# Mutations in a nanobody designed against a Streptomyces peptidase inhibitor

The target is a peptidase inhibitor from Streptomyces, or possibly one domain of it, and the binder is a 112-residue nanobody. All structures and outcomes here come from computational prediction, without experimental verification.

Target sequence: MRTRAAIGAAAAAAFATVLVNAPGAAAEADPPGCGKEYFCAYSGENQTGQLVLKTKGNWSGSVAFRSAFNNGVRFPGADHVNVTYTVEGGTETACLHYNPGPGAYKANAVPGTRVVKVVWRGEC

Starting nanobody: EVQLVESGGGLVQAGGSLRLSCVASGITIDNRQMAWYRQPPGNERDWVATIYETVGEYADSVKGRFTVSRDNAKNTLYLQMNSLEPEDTATYYCWDHDGRIWGQGTLVTVSS

Predicted structure:
């Protein structure tokens, strides 16, 4: 049985509340080291600490992280990102919208979370 | 240099079938995320299908009619298009996701 509350559930709720309420949102400024078209992960929450993953393409591996940001731009079919991550109790996948939304495009991870796969996709 | 070259487009009657090919050079397509897009006359480029590893995903408008596949030995991506409709008329493009490379396109015209 997979854990239910890893990166996707908690982070999506927090970001969805903030981002959904932003009328006609312009793209958020690039996080440190994460230019347009990149998915990035960081060692600290809220895109702080060290940049530990940066990719324009699909990726697999195992990297500890505390936050993620999809700085993708609109590109139908390949602008959202499935992020597969491991936590105690299992593996989960969350889908992040491109910046600036309207869906969640950034999230924090609980301690012990590792990203293992990043796959670009269309709409979540 | 990476190149993607599409072929197999043409004029076909509604209800007919076509198979498009995309031959890759400069990369090996095995296990890469590859996709088909199409651009109807006067419209934006639309996503059609994606293959990643062994799994294909499809736009709702083509599910059940189109199948994406690849032949790793020939380094070729395919799009099998069945039950074609006039709304499928478009230039079809092969796309290498990781390389961000487009093919030149092949025109499909579906007549009623």

The site on the target combines strand residues, including Asn58 and Lys117 to Arg121, with loop residues, including Glu37, Lys56, Gly57 and Phe75 to Ala78. Numbering is sequential along each chain, rather than by an antibody scheme. Each round mutates the working design, the best so far, and is compared with it. Mutations come in pairs, so neither can be judged alone.

Round 1. p.Gln33His/p.His97Tyr is expected to reduce affinity. In the starting design, Gln33 in CDR1 hydrogen-bonds to target Asn58 and the Trp120 backbone, while His97 in CDR3 rests against target Gly57 and Trp120. The variant has no reliable binding pose, perhaps because the new rings crowd this area, and is discarded.

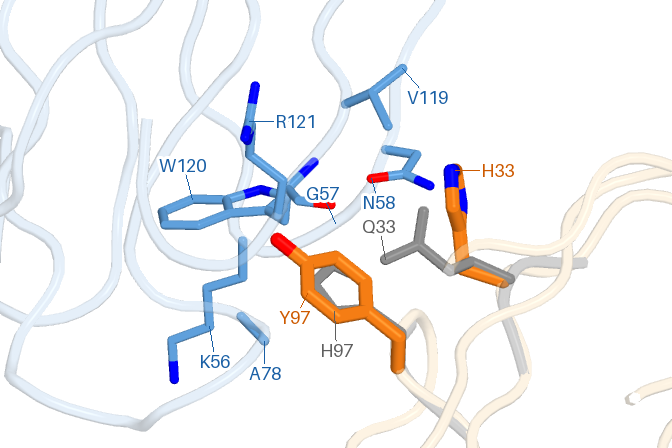
p.Gln33His/p.His97Tyr laid onto the earlier pose near target Asn58 and Trp120, with old side chains gray, new ones orange and target residues blue. The close-ups each come from a single predicted structure, whose polar contacts are dashed; the text follows the consensus of the predictions, so the two can differ.

Round 2. With p.Gln33Asn/p.Arg100Lys, the modelled interaction gets much stronger. The shorter Asn33 gives up target Asn58 but lies against Trp120 and hydrogen-bonds to the Gly77 and Trp120 backbones. Lys100 in CDR3 keeps the salt bridge to target Glu37 and loses arginine's bond to the Lys56 backbone. Elsewhere, the binder's Asn31 backbone now bonds to target Asn58, and binder Thr50 to the target's Gly77 backbone, suggesting a closer fit. Binder Glu44 loses its salt bridge to target Arg74, and binder His97 leaves target Gly57. This becomes the working design.

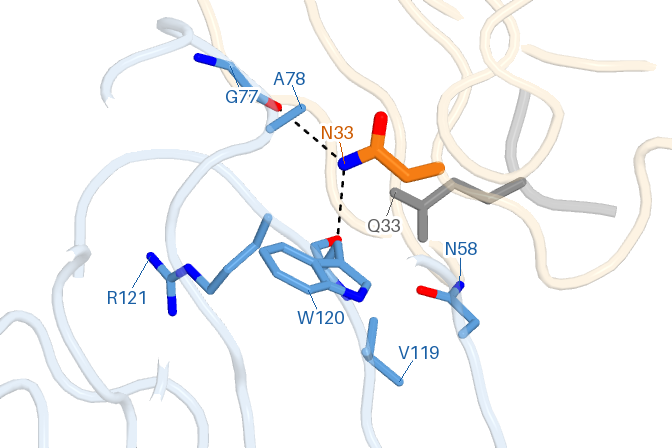
p.Gln33Asn with target Asn58, Gly77 and Trp120.

Round 3. The calculation disfavors p.Tyr52Arg/p.Glu57Gln, both in CDR2. Tyr52 lies across target Val119 and Arg121 and hydrogen-bonds to the latter, while Glu57 pairs with Arg121 and bonds to the Gly122 backbone. The variant docks differently, with Arg52 reaching target Glu37, Lys56, Ala78 and Trp120, and Gln57 meeting Gly77. Added positive charge near target Arg121 may drive the move, and the pair is dropped.

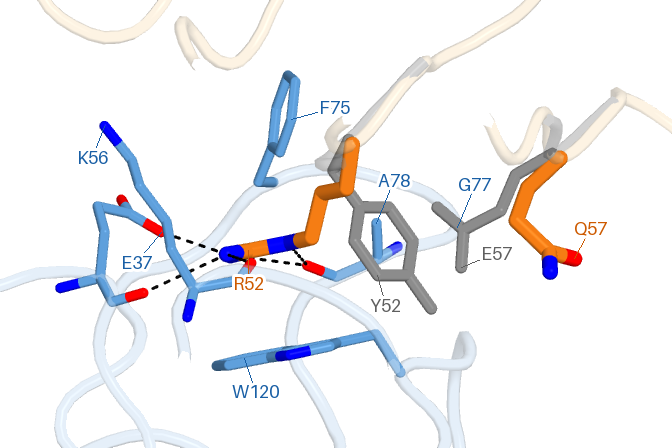
p.Tyr52Arg/p.Glu57Gln, with the old binder laid onto the new pose, near target Glu37, Lys56 and Trp120.

Round 4. p.Thr50Ala/p.Tyr52Asn is expected to reduce affinity sharply, and no dependable pose emerges. Alanine lacks the hydroxyl that Thr50 in CDR2 offers the target's Gly77 backbone, and asparagine probably covers target Val119 and Arg121 less well than a ring.

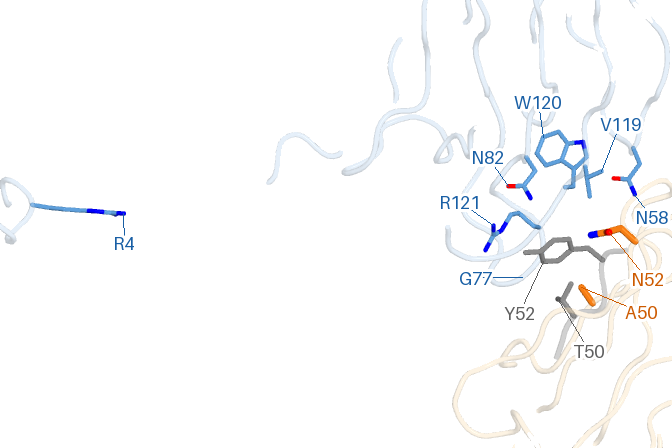
p.Thr50Ala/p.Tyr52Asn with target Gly77, Val119 and Arg121.

Round 5. Under p.Glu53Thr/p.Thr54Lys, the modelled interaction gets much weaker. Glu53 in CDR2 forms a salt bridge with target Lys117 and touches Val119, whereas Thr54 has no lasting contact. Removing the acid and adding a lysine may repel Lys117, although the pose is too uncertain to show this.

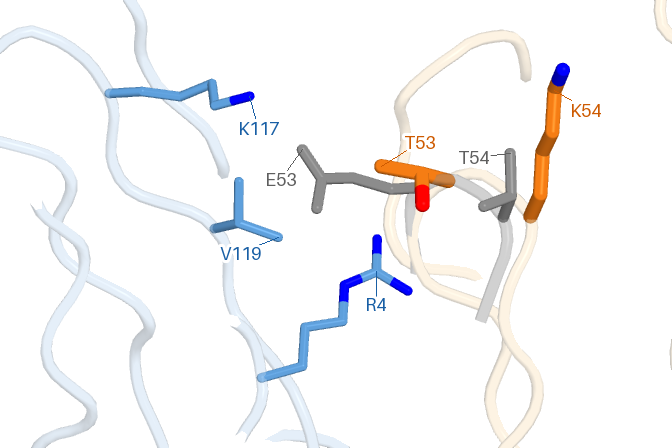
p.Glu53Thr/p.Thr54Lys laid onto the earlier pose near target Lys117 and Val119.

Round 6. p.Asn33Arg/p.Val55Leu is strongly disfavored by the calculation and cannot be placed reliably. Val55 in CDR2 has no regular target partner, so the likelier cause is a long, charged arginine where Asn33 fits between target Gly77 and Trp120.

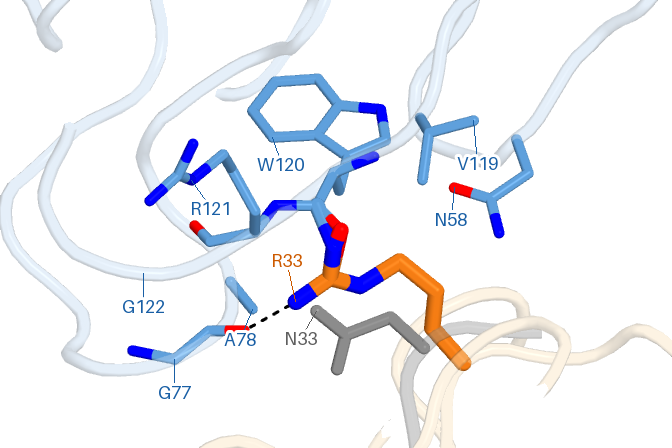
p.Asn33Arg with target Gly77, Trp120 and Arg121.

Round 7. For p.Glu57Phe/p.Lys100Arg, predicted affinity falls steeply and the pose is unresolved. Arg100 reaches target Glu37 in the starting design, so suspicion falls more on Phe57, which is bulky and cannot reproduce glutamate's polar bonds to target Arg121 and Gly122.

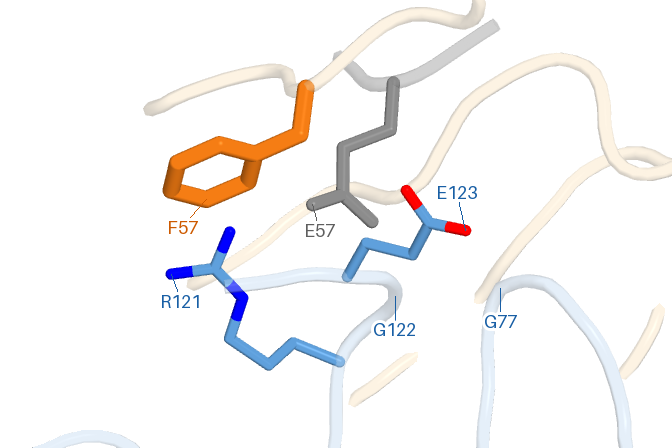
p.Glu57Phe with target Arg121, Gly122 and Glu123.

Round 8. p.Arg32Asn/p.Asp98Tyr makes the modelled interaction far weaker. Position 32 in CDR1 only grazes target Asn58, before and after. Asp98 in CDR3 sits against target Gly57 and bonds to the Asn58 backbone, whereas Tyr98 merely brushes Lys56 and Gly57. Binder Asn33 also loses its bond to target Gly77, so the large ring may disturb the wider fit.

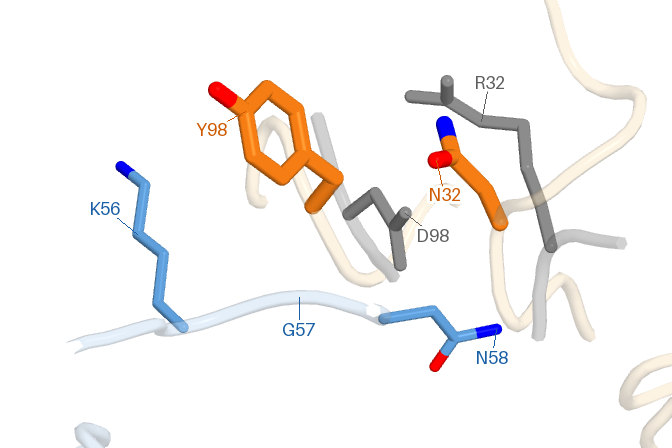
p.Arg32Asn/p.Asp98Tyr with target Lys56, Gly57 and Asn58.

Round 9. The calculation strongly disfavors p.Asn33Gln/p.Glu57Phe and finds no trustworthy pose. The pair reverses the shortening at position 33, beside target Gly77 and Trp120, and again removes the acid facing target Arg121. Either could contribute.

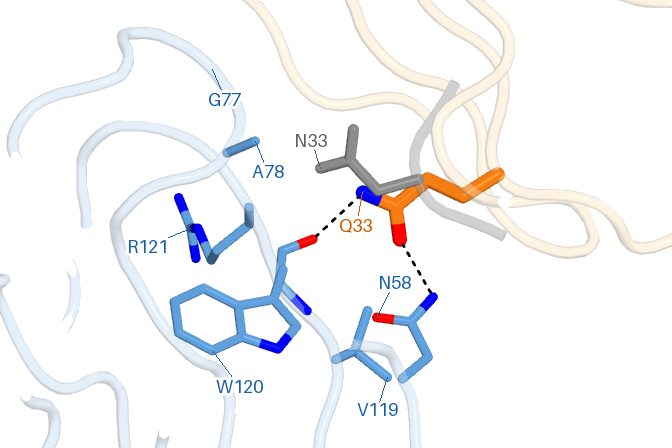
p.Asn33Gln with target Asn58, Gly77 and Trp120.

Round 10. A large loss of affinity is expected from p.Tyr52Trp/p.His97Met, whose placement is uncertain. Tryptophan may be too broad for the space Tyr52 occupies over target Val119 and Arg121. Methionine cannot supply the hydrogen bond to the target's Ala78 backbone that His97 makes in the working design.

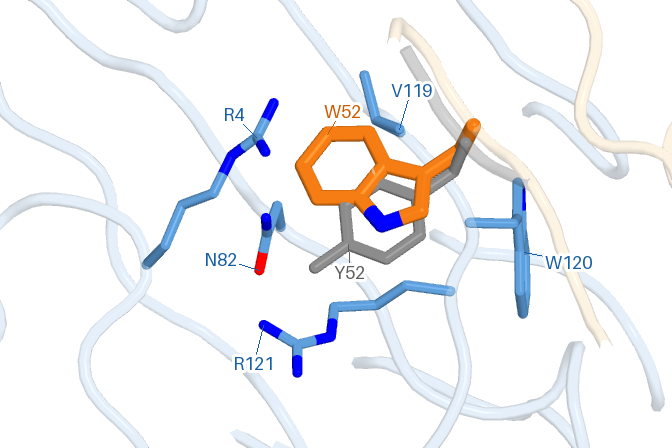
p.Tyr52Trp laid onto the earlier pose near target Val119 and Arg121.

Round 11. p.Arg32Leu/p.Glu53Asp greatly weakens the modelled interaction, leaving no credible pose. Aspartate keeps the charge but may be too short to reach target Lys117 and cover Val119. Binder Arg32 has little target contact, though it could matter indirectly.

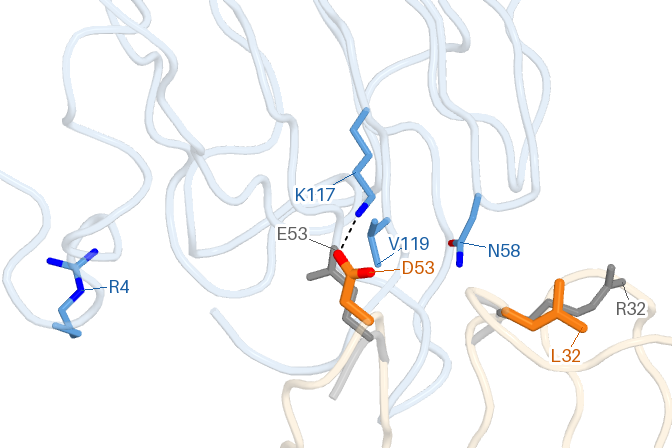
p.Arg32Leu/p.Glu53Asp with target Asn58, Lys117 and Val119.

Round 12. p.Thr50Met/p.Glu53Gln is heavily disfavored by the calculation, with no settled pose. Methionine puts a longer, nonpolar chain where threonine bonds to target Gly77. Glutamine keeps glutamate's length but lacks the charge that pairs with target Lys117.

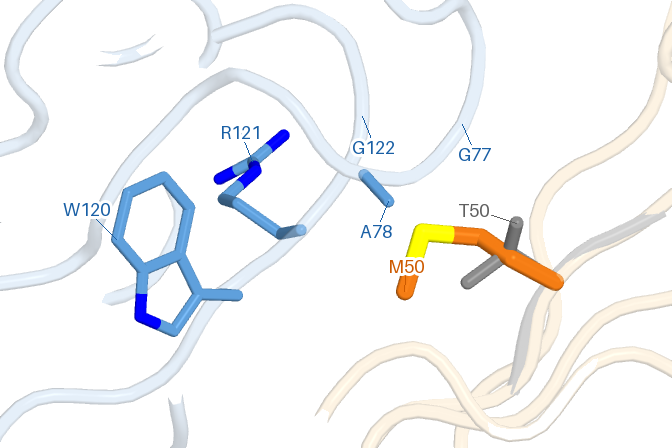
p.Thr50Met laid onto the earlier pose near target Gly77 and Ala78.

Round 13. With p.Asn33Asp/p.Asp98Glu, expected affinity drops markedly and the pose is again unreliable. Asp33 keeps asparagine's shape but cannot donate hydrogen bonds to the target backbone, and its charge may be costly against Trp120. The longer Glu98 may also overshoot the target's Asn58 backbone.

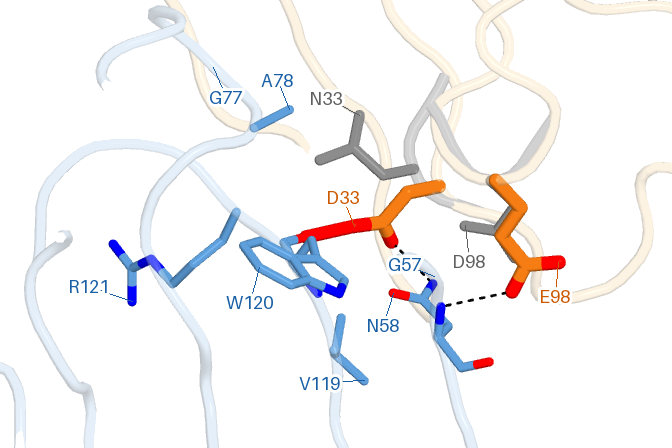
p.Asn33Asp/p.Asp98Glu with target Asn58, Gly77 and Trp120.

Round 14. The modelled interaction gets far weaker with p.Arg32Ser/p.His97Met. Ser32 loses the faint contact with target Asn58, and Met97 stays against target Ala78 and Trp120 without histidine's hydrogen bond. Binder Asn33 trades its Gly77 bond and Trp120 packing for a bond to target Asn58, and binder Asp98 leaves target Gly57. These losses apparently outweigh a new contact between binder Trp95 and target Ala78.

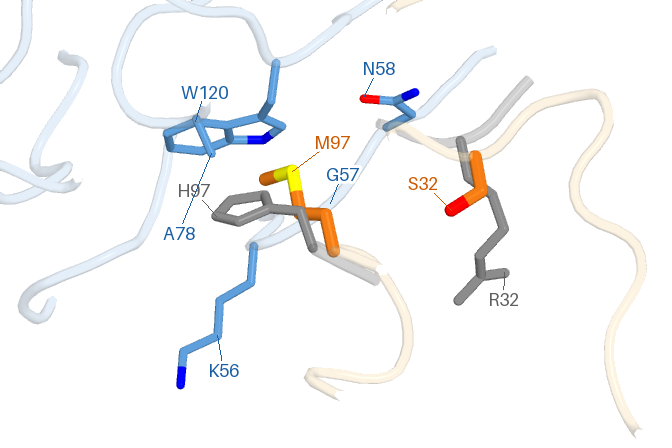
p.Arg32Ser/p.His97Met with target Asn58, Ala78 and Trp120.

Round 15. p.Tyr52Ile/p.Val55Glu is expected to reduce affinity greatly, and its pose is undetermined. Isoleucine lacks the flat ring and hydroxyl that Tyr52 presents to target Val119 and Arg121. The contacts reveal nothing about the role of Glu55.

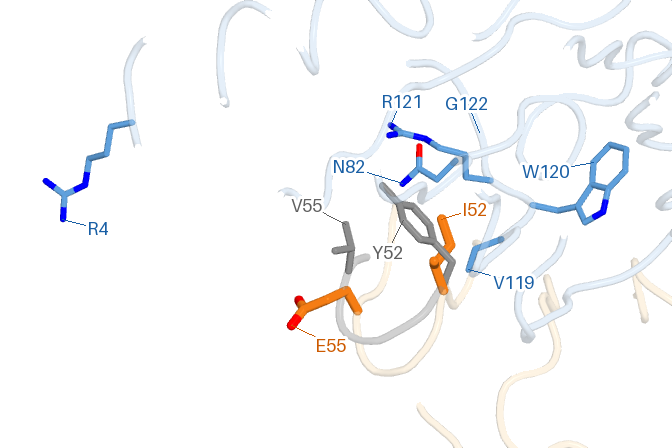
p.Tyr52Ile/p.Val55Glu with target Val119 and Arg121.

Round 16. p.Asn33Leu/p.Glu57Asp is expected to enhance affinity. Leu33 gives up asparagine's backbone hydrogen bonds and nestles against target Ala78, Trp120 and Arg121. Asp57 loses the Arg121 salt bridge and Gly122 hydrogen bond, only skimming target Gly122 and Glu123. Nonpolar packing by a side chain of roughly asparagine's shape plausibly outweighs these losses. Both mutations enter the working design.

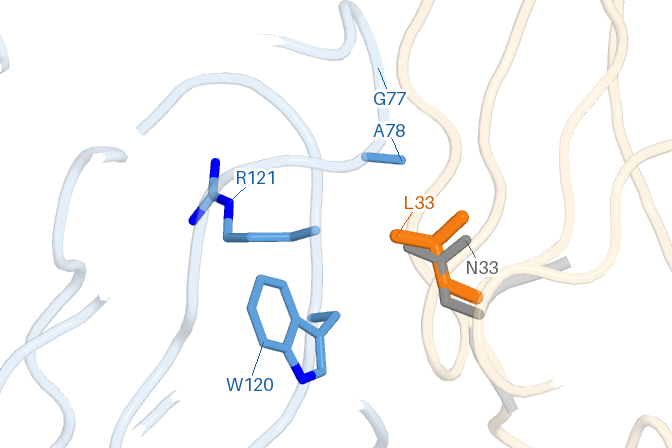
p.Asn33Leu with target Ala78, Trp120 and Arg121.

Round 17. The calculation favors p.Asp98Leu/p.Gly99Ser. Leu98 exchanges aspartate's contacts with target Gly57 and Asn58 for packing against Lys56, whose long side chain offers nonpolar surface. Position 99 has no persistent contact before or after, though serine could stiffen CDR3. Binder Trp95 also takes over from His97 against target Ala78. The pair is carried forward.

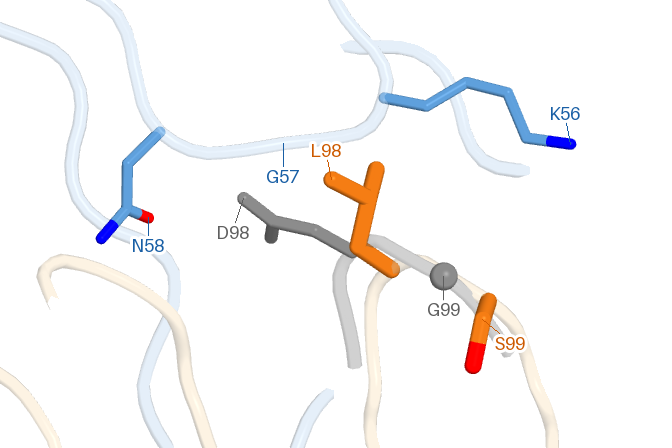
p.Asp98Leu/p.Gly99Ser with target Lys56, Gly57 and Asn58.

Round 18. With p.Leu33Gln/p.Leu98Ser, the modelled interaction gets much weaker. Gln33 returns to its original bonds with target Asn58 and Trp120, and Ser98 loses hold of target Lys56. The pose shifts, bringing binder Tyr52 against target Asn58 and breaking the binder's Asn31, Trp47 and Thr50 contacts with target Asn58, Pro76 and Gly77, respectively. The leucines together appear to help seat the binder, and both stay.

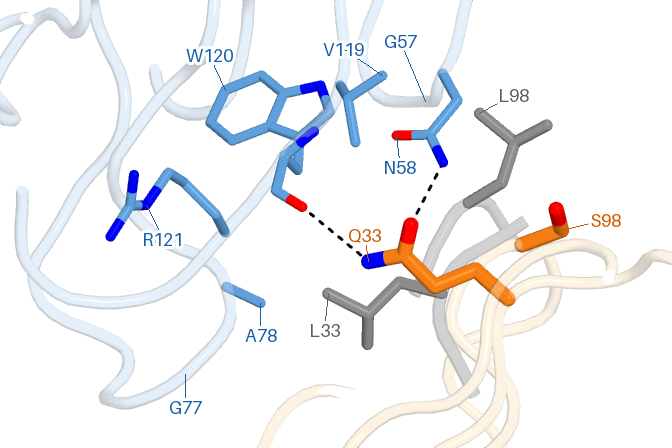
p.Leu33Gln/p.Leu98Ser with target Asn58, Ala78 and Trp120.

The best design overall comes from round 17 and carries p.Gln33Leu/p.Glu57Asp/p.Asp98Leu/p.Gly99Ser/p.Arg100Lys. Its interface is modelled with confidence, and its predicted affinity is far above that of the start.

Final nanobody: EVQLVESGGGLVQAGGSLRLSCVASGITIDNRLMAWYRQPPGNERDWVATIYETVGDYADSVKGRFTVSRDNAKNTLYLQMNSLEPEDTATYYCWDHLSKIWGQGTLVTVSS

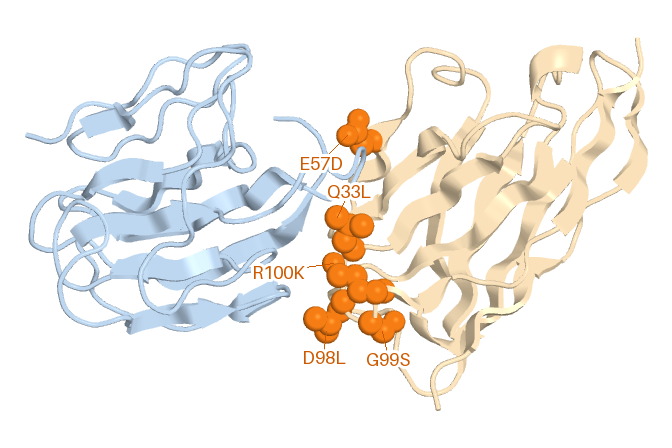
The final complex, with the target pale blue, the binder pale orange and side chains that differ from the start as orange spheres.

For this target, the predictions favor a compact, uncharged residue at binder position 33, best of all leucine against target Ala78, Trp120 and Arg121, with His97 also on Trp120. In CDR2 they favor Thr50 for its hydrogen bond to target Gly77, the Tyr52 ring over Val119 and Arg121, and a full-length acid, Glu53, opposite Lys117. In CDR3 they favor Leu98 against target Lys56 and a positive Lys100 opposite Glu37. Binder Tyr37, Trp47, Trp95 and Trp102 cover the target's Phe75 to Ala78 loop, but are never varied.

The predictions disfavor pairs containing glutamine, histidine or a charged residue at position 33, phenylalanine at 57, tyrosine or serine at 98, or any tested replacement at 32, 50, 52, 53 or 97. The salt bridge from position 57 appears dispensable. Since no mutation is tested alone, these preferences remain inferences.